# Fitting a minibinder to a Streptomyces MarR regulator

The target is a winged helix-turn-helix transcriptional regulator of the MarR family, from Streptomyces. The site is mostly helical, mixing leucines and valines with polar side chains and several arginines.

Target sequence: MSLTTVGALNRLEREGPIRLTALAAAEGIAQPSMTVLVQRLEAQGLATRVGHPEDGRVRLVAITDAGRELMAERRHTQSARVAGLLAALPEQDVQALGEALRTALPIVQRMVQAVPHPGVPGGGSAP

The starting minibinder, 75 residues long: MSKKEIKNFALGLLIFAAGLIYKKIDGYDEDEDFDDADFFIDLLKKLGHDDIVEEMKDEFYAGNDFVKRFFRRLQ

Co-folded model of the target and the binder:
Amino acid sequence: MSLTTVGALNRLEREGPIRLTALAAAEGIAQPSMTVLVQRLEAQGLATRVGHPEDGRVRLVAITDAGRELMAERRHTQSARVAGLLAALPEQDVQALGEALRTALPIVQRMVQAVPHPGVPGGGSAP
Amino acid sequence: MSKKEIKNFALGLLIFAAGLIYKKIDGYDEDEDFDDADFFIDLLKKLGHDDIVEEMKDEFYAGNDFVKRFFRRLQ
């Protein structure tokens, strides 16, 4: 299964039914290529077409229960490998990795939300 | 680049780099179905950071998407 197939199924699972044109744009491939990919997924029972809730003539691509089961199986295999990678490290390295990520990730998350605080360092000291 | 795009780029690069480590394992099959964000989320859960995953999961996927599209433009 190609990277684009994984990406397409993952997106359908996360976002629900979407137009084929939007799926192609999101995955960065040409619409004819996405059309062929979706036809293959339909033939495998991993994706299907559904009607748009507001206009039944509009067709959306949706993941099936079989597609969800396939993605869950692949994630399970990947998870076992991640556990193996961590088990091969000394415990102090695992702990150090965990602490580094716990420190760094909230900082990155808050970069766009940071508001200069005009008061506390200098705002209350207007002599 | 907007602050949101900078965040997406920083997160996406971190996730991409972590995925490269996974892809260096012995026995990795290049045809293997792999998503860098799914790997990163699972790694964080195994490191005991379920709280960070719950808070940031959508941002991890957004960052991963941004970097994938960014690198495709460079190709």

All structures and binding effects here come from computation, not experiment. Each mutant carries one or two swaps in the template, meaning the best binder so far.

## Helix 3 and the loop before it

What does p.Glu59Val do in helix 3? Computed binding goes down sharply. The template's glutamate hydrogen-bonds to target Gln109, which a valine side chain cannot do. That may be the cause, though the mutant cannot be placed reliably on the target.

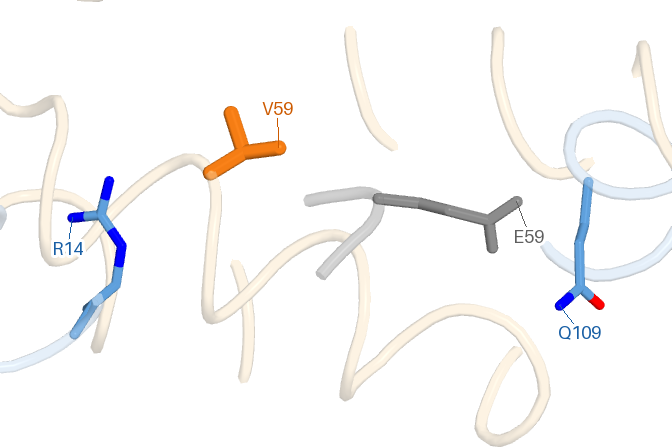
The p.Glu59Val swap overlaid on the template's pose, with the old side chain gray, the new one orange, and target Arg14 and Gln109 blue. Throughout, dashed lines are the polar contacts of just the one model drawn; a bond that most other predictions lack is treated as absent in the text.

How does the loop respond to p.Gly48Gln? The modelled interaction gets weaker. Glycine only grazes target Arg102, and the mutant's placement is uncertain, so contacts explain little. The turn between helices 2 and 3 may need glycine's backbone freedom.

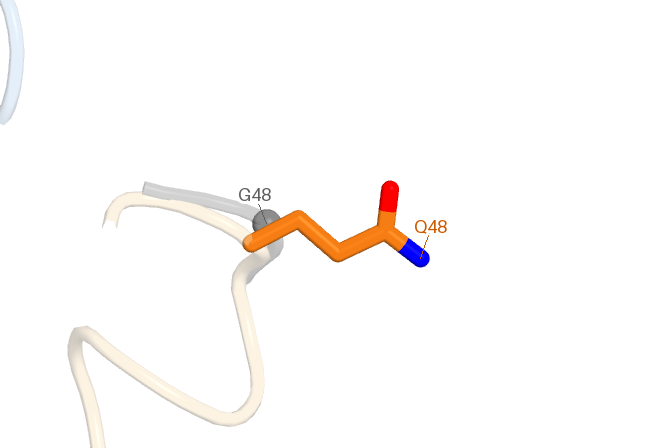
The p.Gly48Gln swap, with no target residue near enough to draw.

What about p.His49Leu, next door? Computed binding goes up, and this mutant becomes the template. Histidine lies against target Gly98 and Arg102 and hydrogen-bonds to both. Leucine gives up those bonds but keeps the packing and adds target Leu101, suggesting that this spot suits a nonpolar side chain. Elsewhere, binder Asp26 gains a salt bridge to target Arg81 and binder Gly48 a backbone hydrogen bond to target Arg102, while a few other contacts disappear.

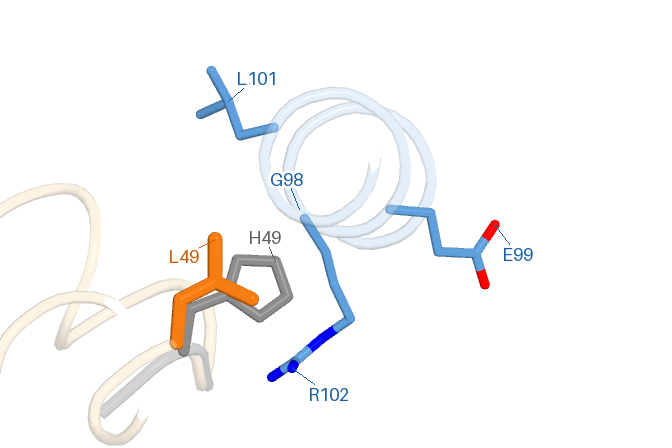
The p.His49Leu swap beside target Gly98, Glu99, Leu101 and Arg102.

## The nonpolar patches and a charged flank

How does helix 2 take p.Leu43Tyr? The predicted effect is strongly negative. Leucine rests against target Val82 and Leu86, whereas the mutant finds no convincing binding arrangement. Tyrosine may be too large or too polar for that patch.

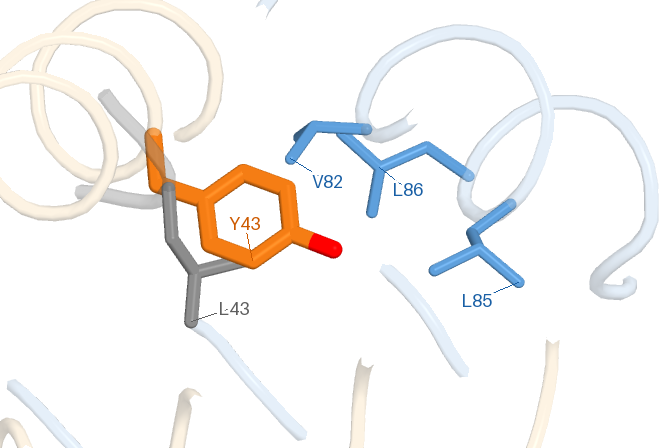
The p.Leu43Tyr swap near target Val82, Leu85 and Leu86.

Back at position 49, what comes of p.Leu49Tyr? The modelled interaction gets much weaker. Leucine's fit against target Gly98, Leu101 and Arg102 gives way to an uncertain complex. A space that accepts histidine and prefers leucine plausibly lacks room for the longer tyrosine.

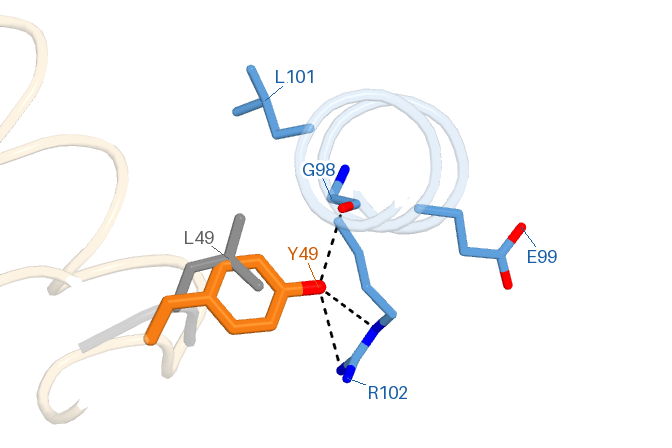
The p.Leu49Tyr swap with target Gly98, Glu99, Leu101 and Arg102.

What happens when p.Tyr61Lys and p.Asp65Asn come together? The pair is computed to be highly unfavorable. In the template, Tyr61 leans on target Arg14, and Asp65 forms a salt bridge with target Arg11, despite sitting near the like-charged target Glu27. Making the binder more positive beside two arginines could be costly, but there is no dependable mutant complex, and neither swap is tested alone.

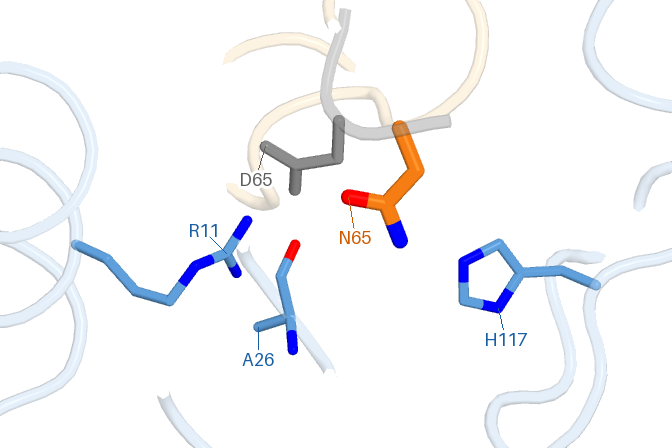
The p.Asp65Asn swap near target Arg11, Ala26 and His117.

Does p.Leu44Phe make a difference? Computed binding drops steeply. The leucine meets target Leu101 and Leu105; with phenylalanine, the binder's position is unclear. Both side chains are hydrophobic, so size or shape is the likelier problem.

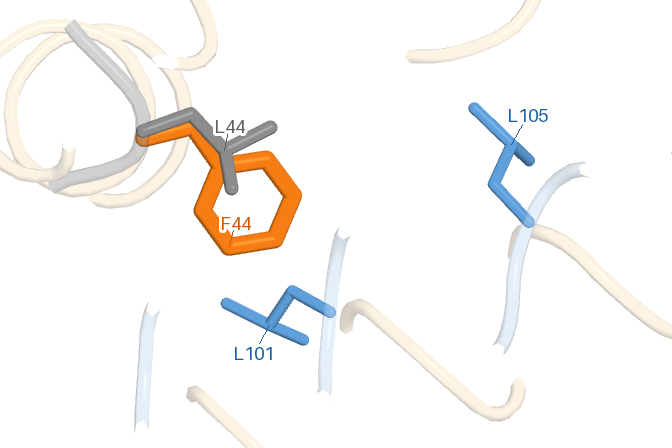
The p.Leu44Phe swap beside target Leu101 and Leu105.

How do p.Lys7Thr and p.Phe40Tyr fare as a pair? Their predicted effect is very negative. Binder Lys7 touches target Val112 and binder Phe40 touches target Leu105, but the new contacts cannot be assigned with confidence. Threonine's shorter reach, tyrosine's hydroxyl in nonpolar surroundings, or both could be responsible.

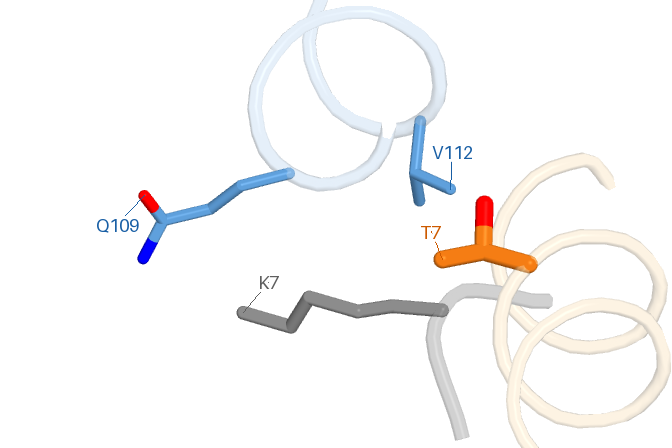
The p.Lys7Thr swap overlaid on the template's pose, with target Gln109 and Val112.

## The end of helix 1

What does one extra methylene do in p.Asp26Glu? The modelled interaction gets stronger, and the swap joins Leu49 in the template. Both acids form a salt bridge with target Arg81, but glutamate trades packing against it for a hydrogen bond involving the backbone. Its extra reach may let the charges meet more comfortably. Among other shifts, binder Asp33 gains a salt bridge with target Arg74.

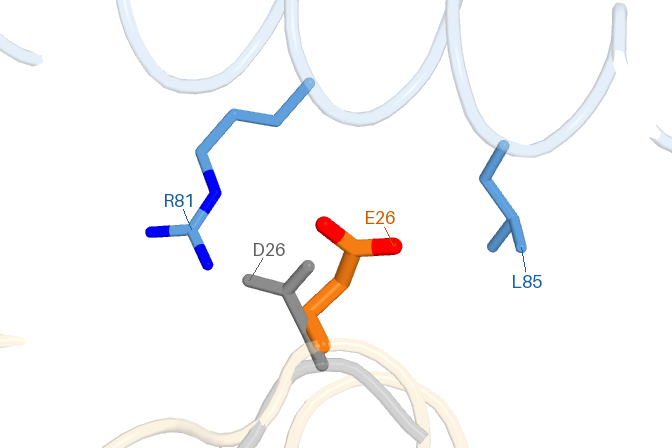
The p.Asp26Glu swap beside target Arg81 and Leu85.

## Along the target helix bearing Arg102 and Gln109

Does p.Phe60Leu matter? Computed binding stays about level, so the template keeps phenylalanine. The ring touches target Leu105, while leucine makes no lasting contact with the target, suggesting that this particular contact contributes little.

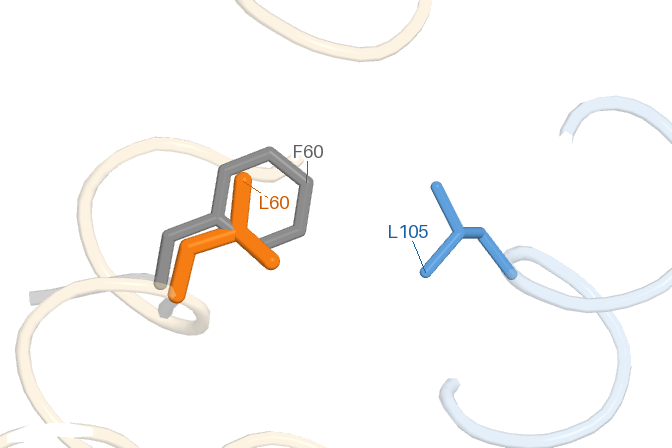
The p.Phe60Leu swap near target Leu105.

What does the loop make of p.Gly48Tyr? It is computed to be very unfavorable. In this template, glycine has a backbone hydrogen bond with target Arg102; the mutant has no trustworthy placement. As with glutamine, adding a side chain may distort the turn.

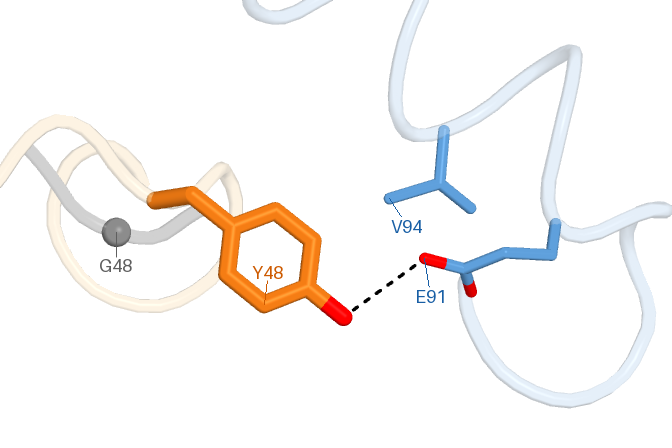
The p.Gly48Tyr swap with target Glu91 and Val94.

What follows when p.Glu59Gln turns an acid into an amide? Computed binding falls a long way. Glutamate both packs against and hydrogen-bonds to target Gln109, whereas glutamine merely brushes it. Farther off, binder Glu26 loses its bonds to target Arg81. Since the two side chains are similar in size, the carboxylate itself seems to matter.

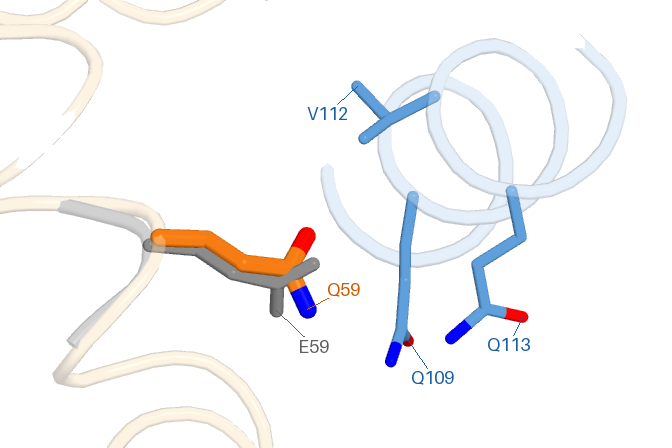
The p.Glu59Gln swap near target Gln109, Val112 and Gln113.

## The aromatic residues of helix 2

What is the effect of an added hydroxyl, p.Phe39Tyr? The modelled interaction weakens. Either ring contacts target Val82, so the local packing does not explain the result. The cost may be indirect: although two contacts appear elsewhere, binder Glu26 loses its bonds to target Arg81, and binder Lys7 leaves target Val112.

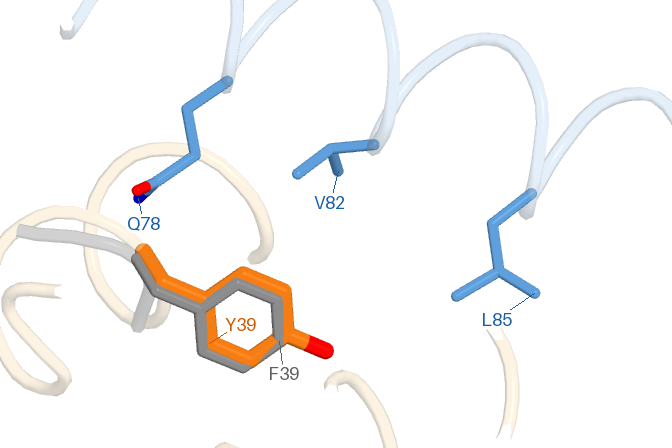
The p.Phe39Tyr swap beside target Gln78, Val82 and Leu85.

And p.Phe40Met, one residue along? The predicted effect is large and negative. Phenylalanine sits against target Leu105, but flexible methionine finds no stable partner on the target. The bonds from binder Glu26 to target Arg81 and from binder Gly48 to target Arg102 also vanish, so the ring may help brace the wider interface.

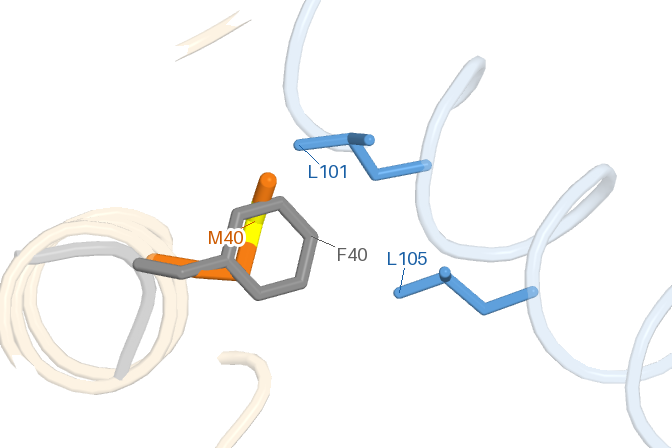
The p.Phe40Met swap with target Leu101 and Leu105.

## Helices 3 and 1

How does a ring fare at position 59, with p.Glu59Phe? The modelled interaction becomes far weaker. Phenylalanine cannot reproduce glutamate's hydrogen bond to target Gln109, and no clear bound arrangement emerges. Taken with valine and glutamine, this points to a preference for the acid.

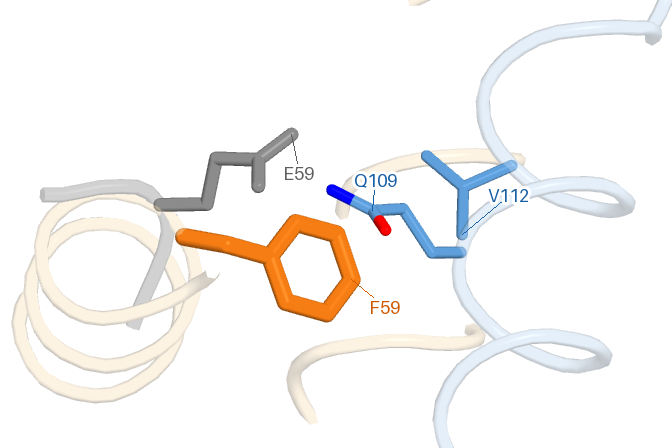
The p.Glu59Phe swap near target Gln109 and Val112.

What do p.Ala10Met and p.Tyr22Phe do together in helix 1? They are computed to be favorable, and both enter the template. Alanine hardly reaches target Val108, while methionine settles against it and target Met111. Phenylalanine keeps tyrosine's contacts with target Val82 and Leu85 and adds target Arg81. Broader nonpolar packing is a plausible reason, but the gain cannot be assigned to either swap alone.

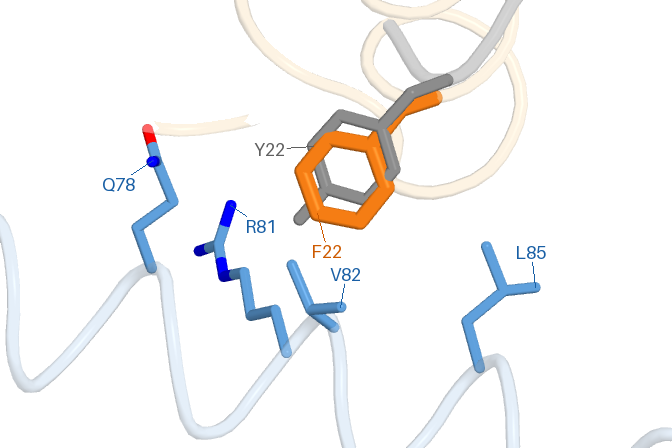
The p.Tyr22Phe swap among target Gln78, Arg81, Val82 and Leu85.

## The middle of helix 2

Does moving a branch point, with p.Leu43Ile, change anything? Computed binding goes down. Leucine spans target Val82 and Leu86, whereas isoleucine contacts only Val82. Together with the tyrosine result, this suggests that the patch favors leucine's particular shape.

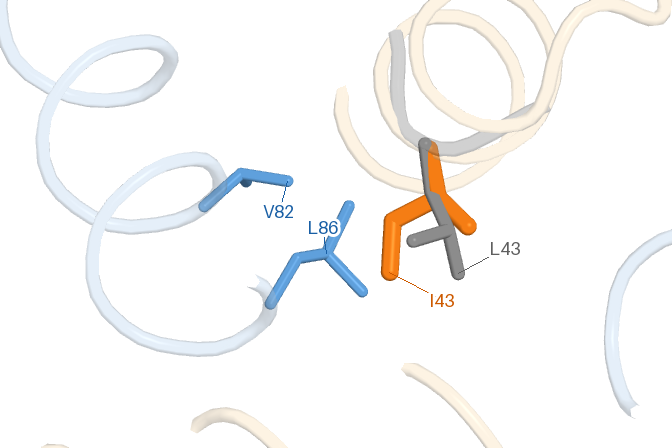
The p.Leu43Ile swap beside target Val82 and Leu86.

What about its neighbor, with p.Asp42Leu? The predicted effect is negative. Aspartate touches target Ser79 and hydrogen-bonds to it. Leucine lies against both target Gln78 and Ser79 but cannot form that bond, and extra packing on polar residues is probably a poor exchange.

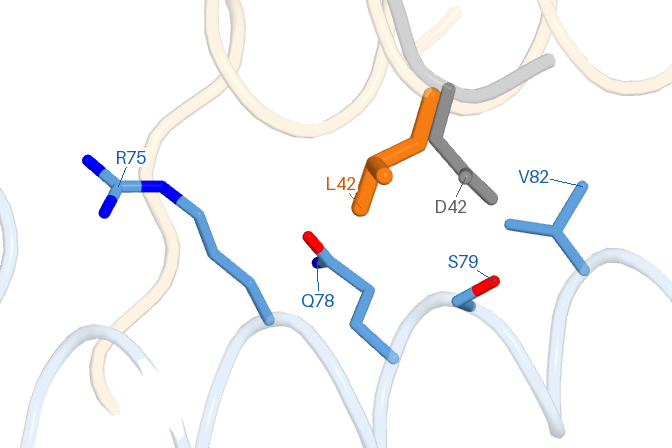
The p.Asp42Leu swap near target Arg75, Gln78, Ser79 and Val82.

## The whole interface

The best design carries p.Ala10Met, p.Tyr22Phe, p.Asp26Glu and p.His49Leu. Its predicted binding is far stronger than the starting design's, and its interface is modelled with confidence.

Its sequence: MSKKEIKNFMLGLLIFAAGLIFKKIEGYDEDEDFDDADFFIDLLKKLGLDDIVEEMKDEFYAGNDFVKRFFRRLQ

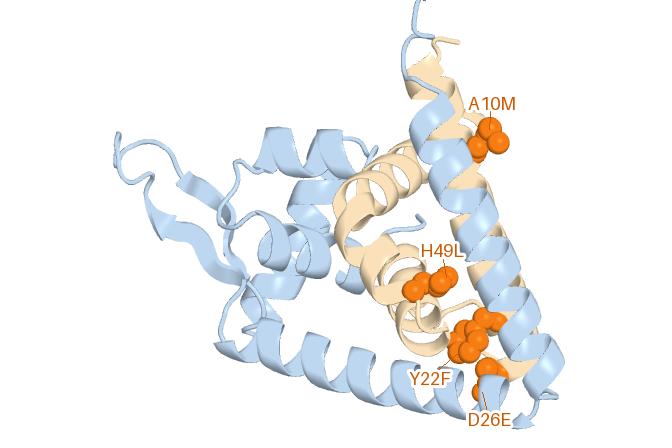
The final complex, with the target pale blue, the binder pale orange, and side chains that differ from the start as orange spheres.

The predictions favor closely fitted nonpolar side chains across the target surface from Val82 to Met111. On the binder, that means leucines at 43, 44 and 49, phenylalanines at 39 and 40, and Met10 with Phe22, judged only as a pair. Position 60 accepts phenylalanine or leucine.

Around that core, they favor acids with specific partners: binder Glu26 near target Arg81, binder Asp42 at target Ser79, and binder Glu59 at target Gln109. The first of these appears as packing rather than a salt bridge in the final model. Binder Asp38, Asp51 and Asp65 pair with target Arg75, Arg102 and Arg11, respectively, though none is tested alone.

For computed binding, the changes to avoid are aromatic rings in place of the three leucines, isoleucine at 43, tyrosine at 39, methionine at 40, bulky replacements for Gly48, and loss of the acid at 42 or 59.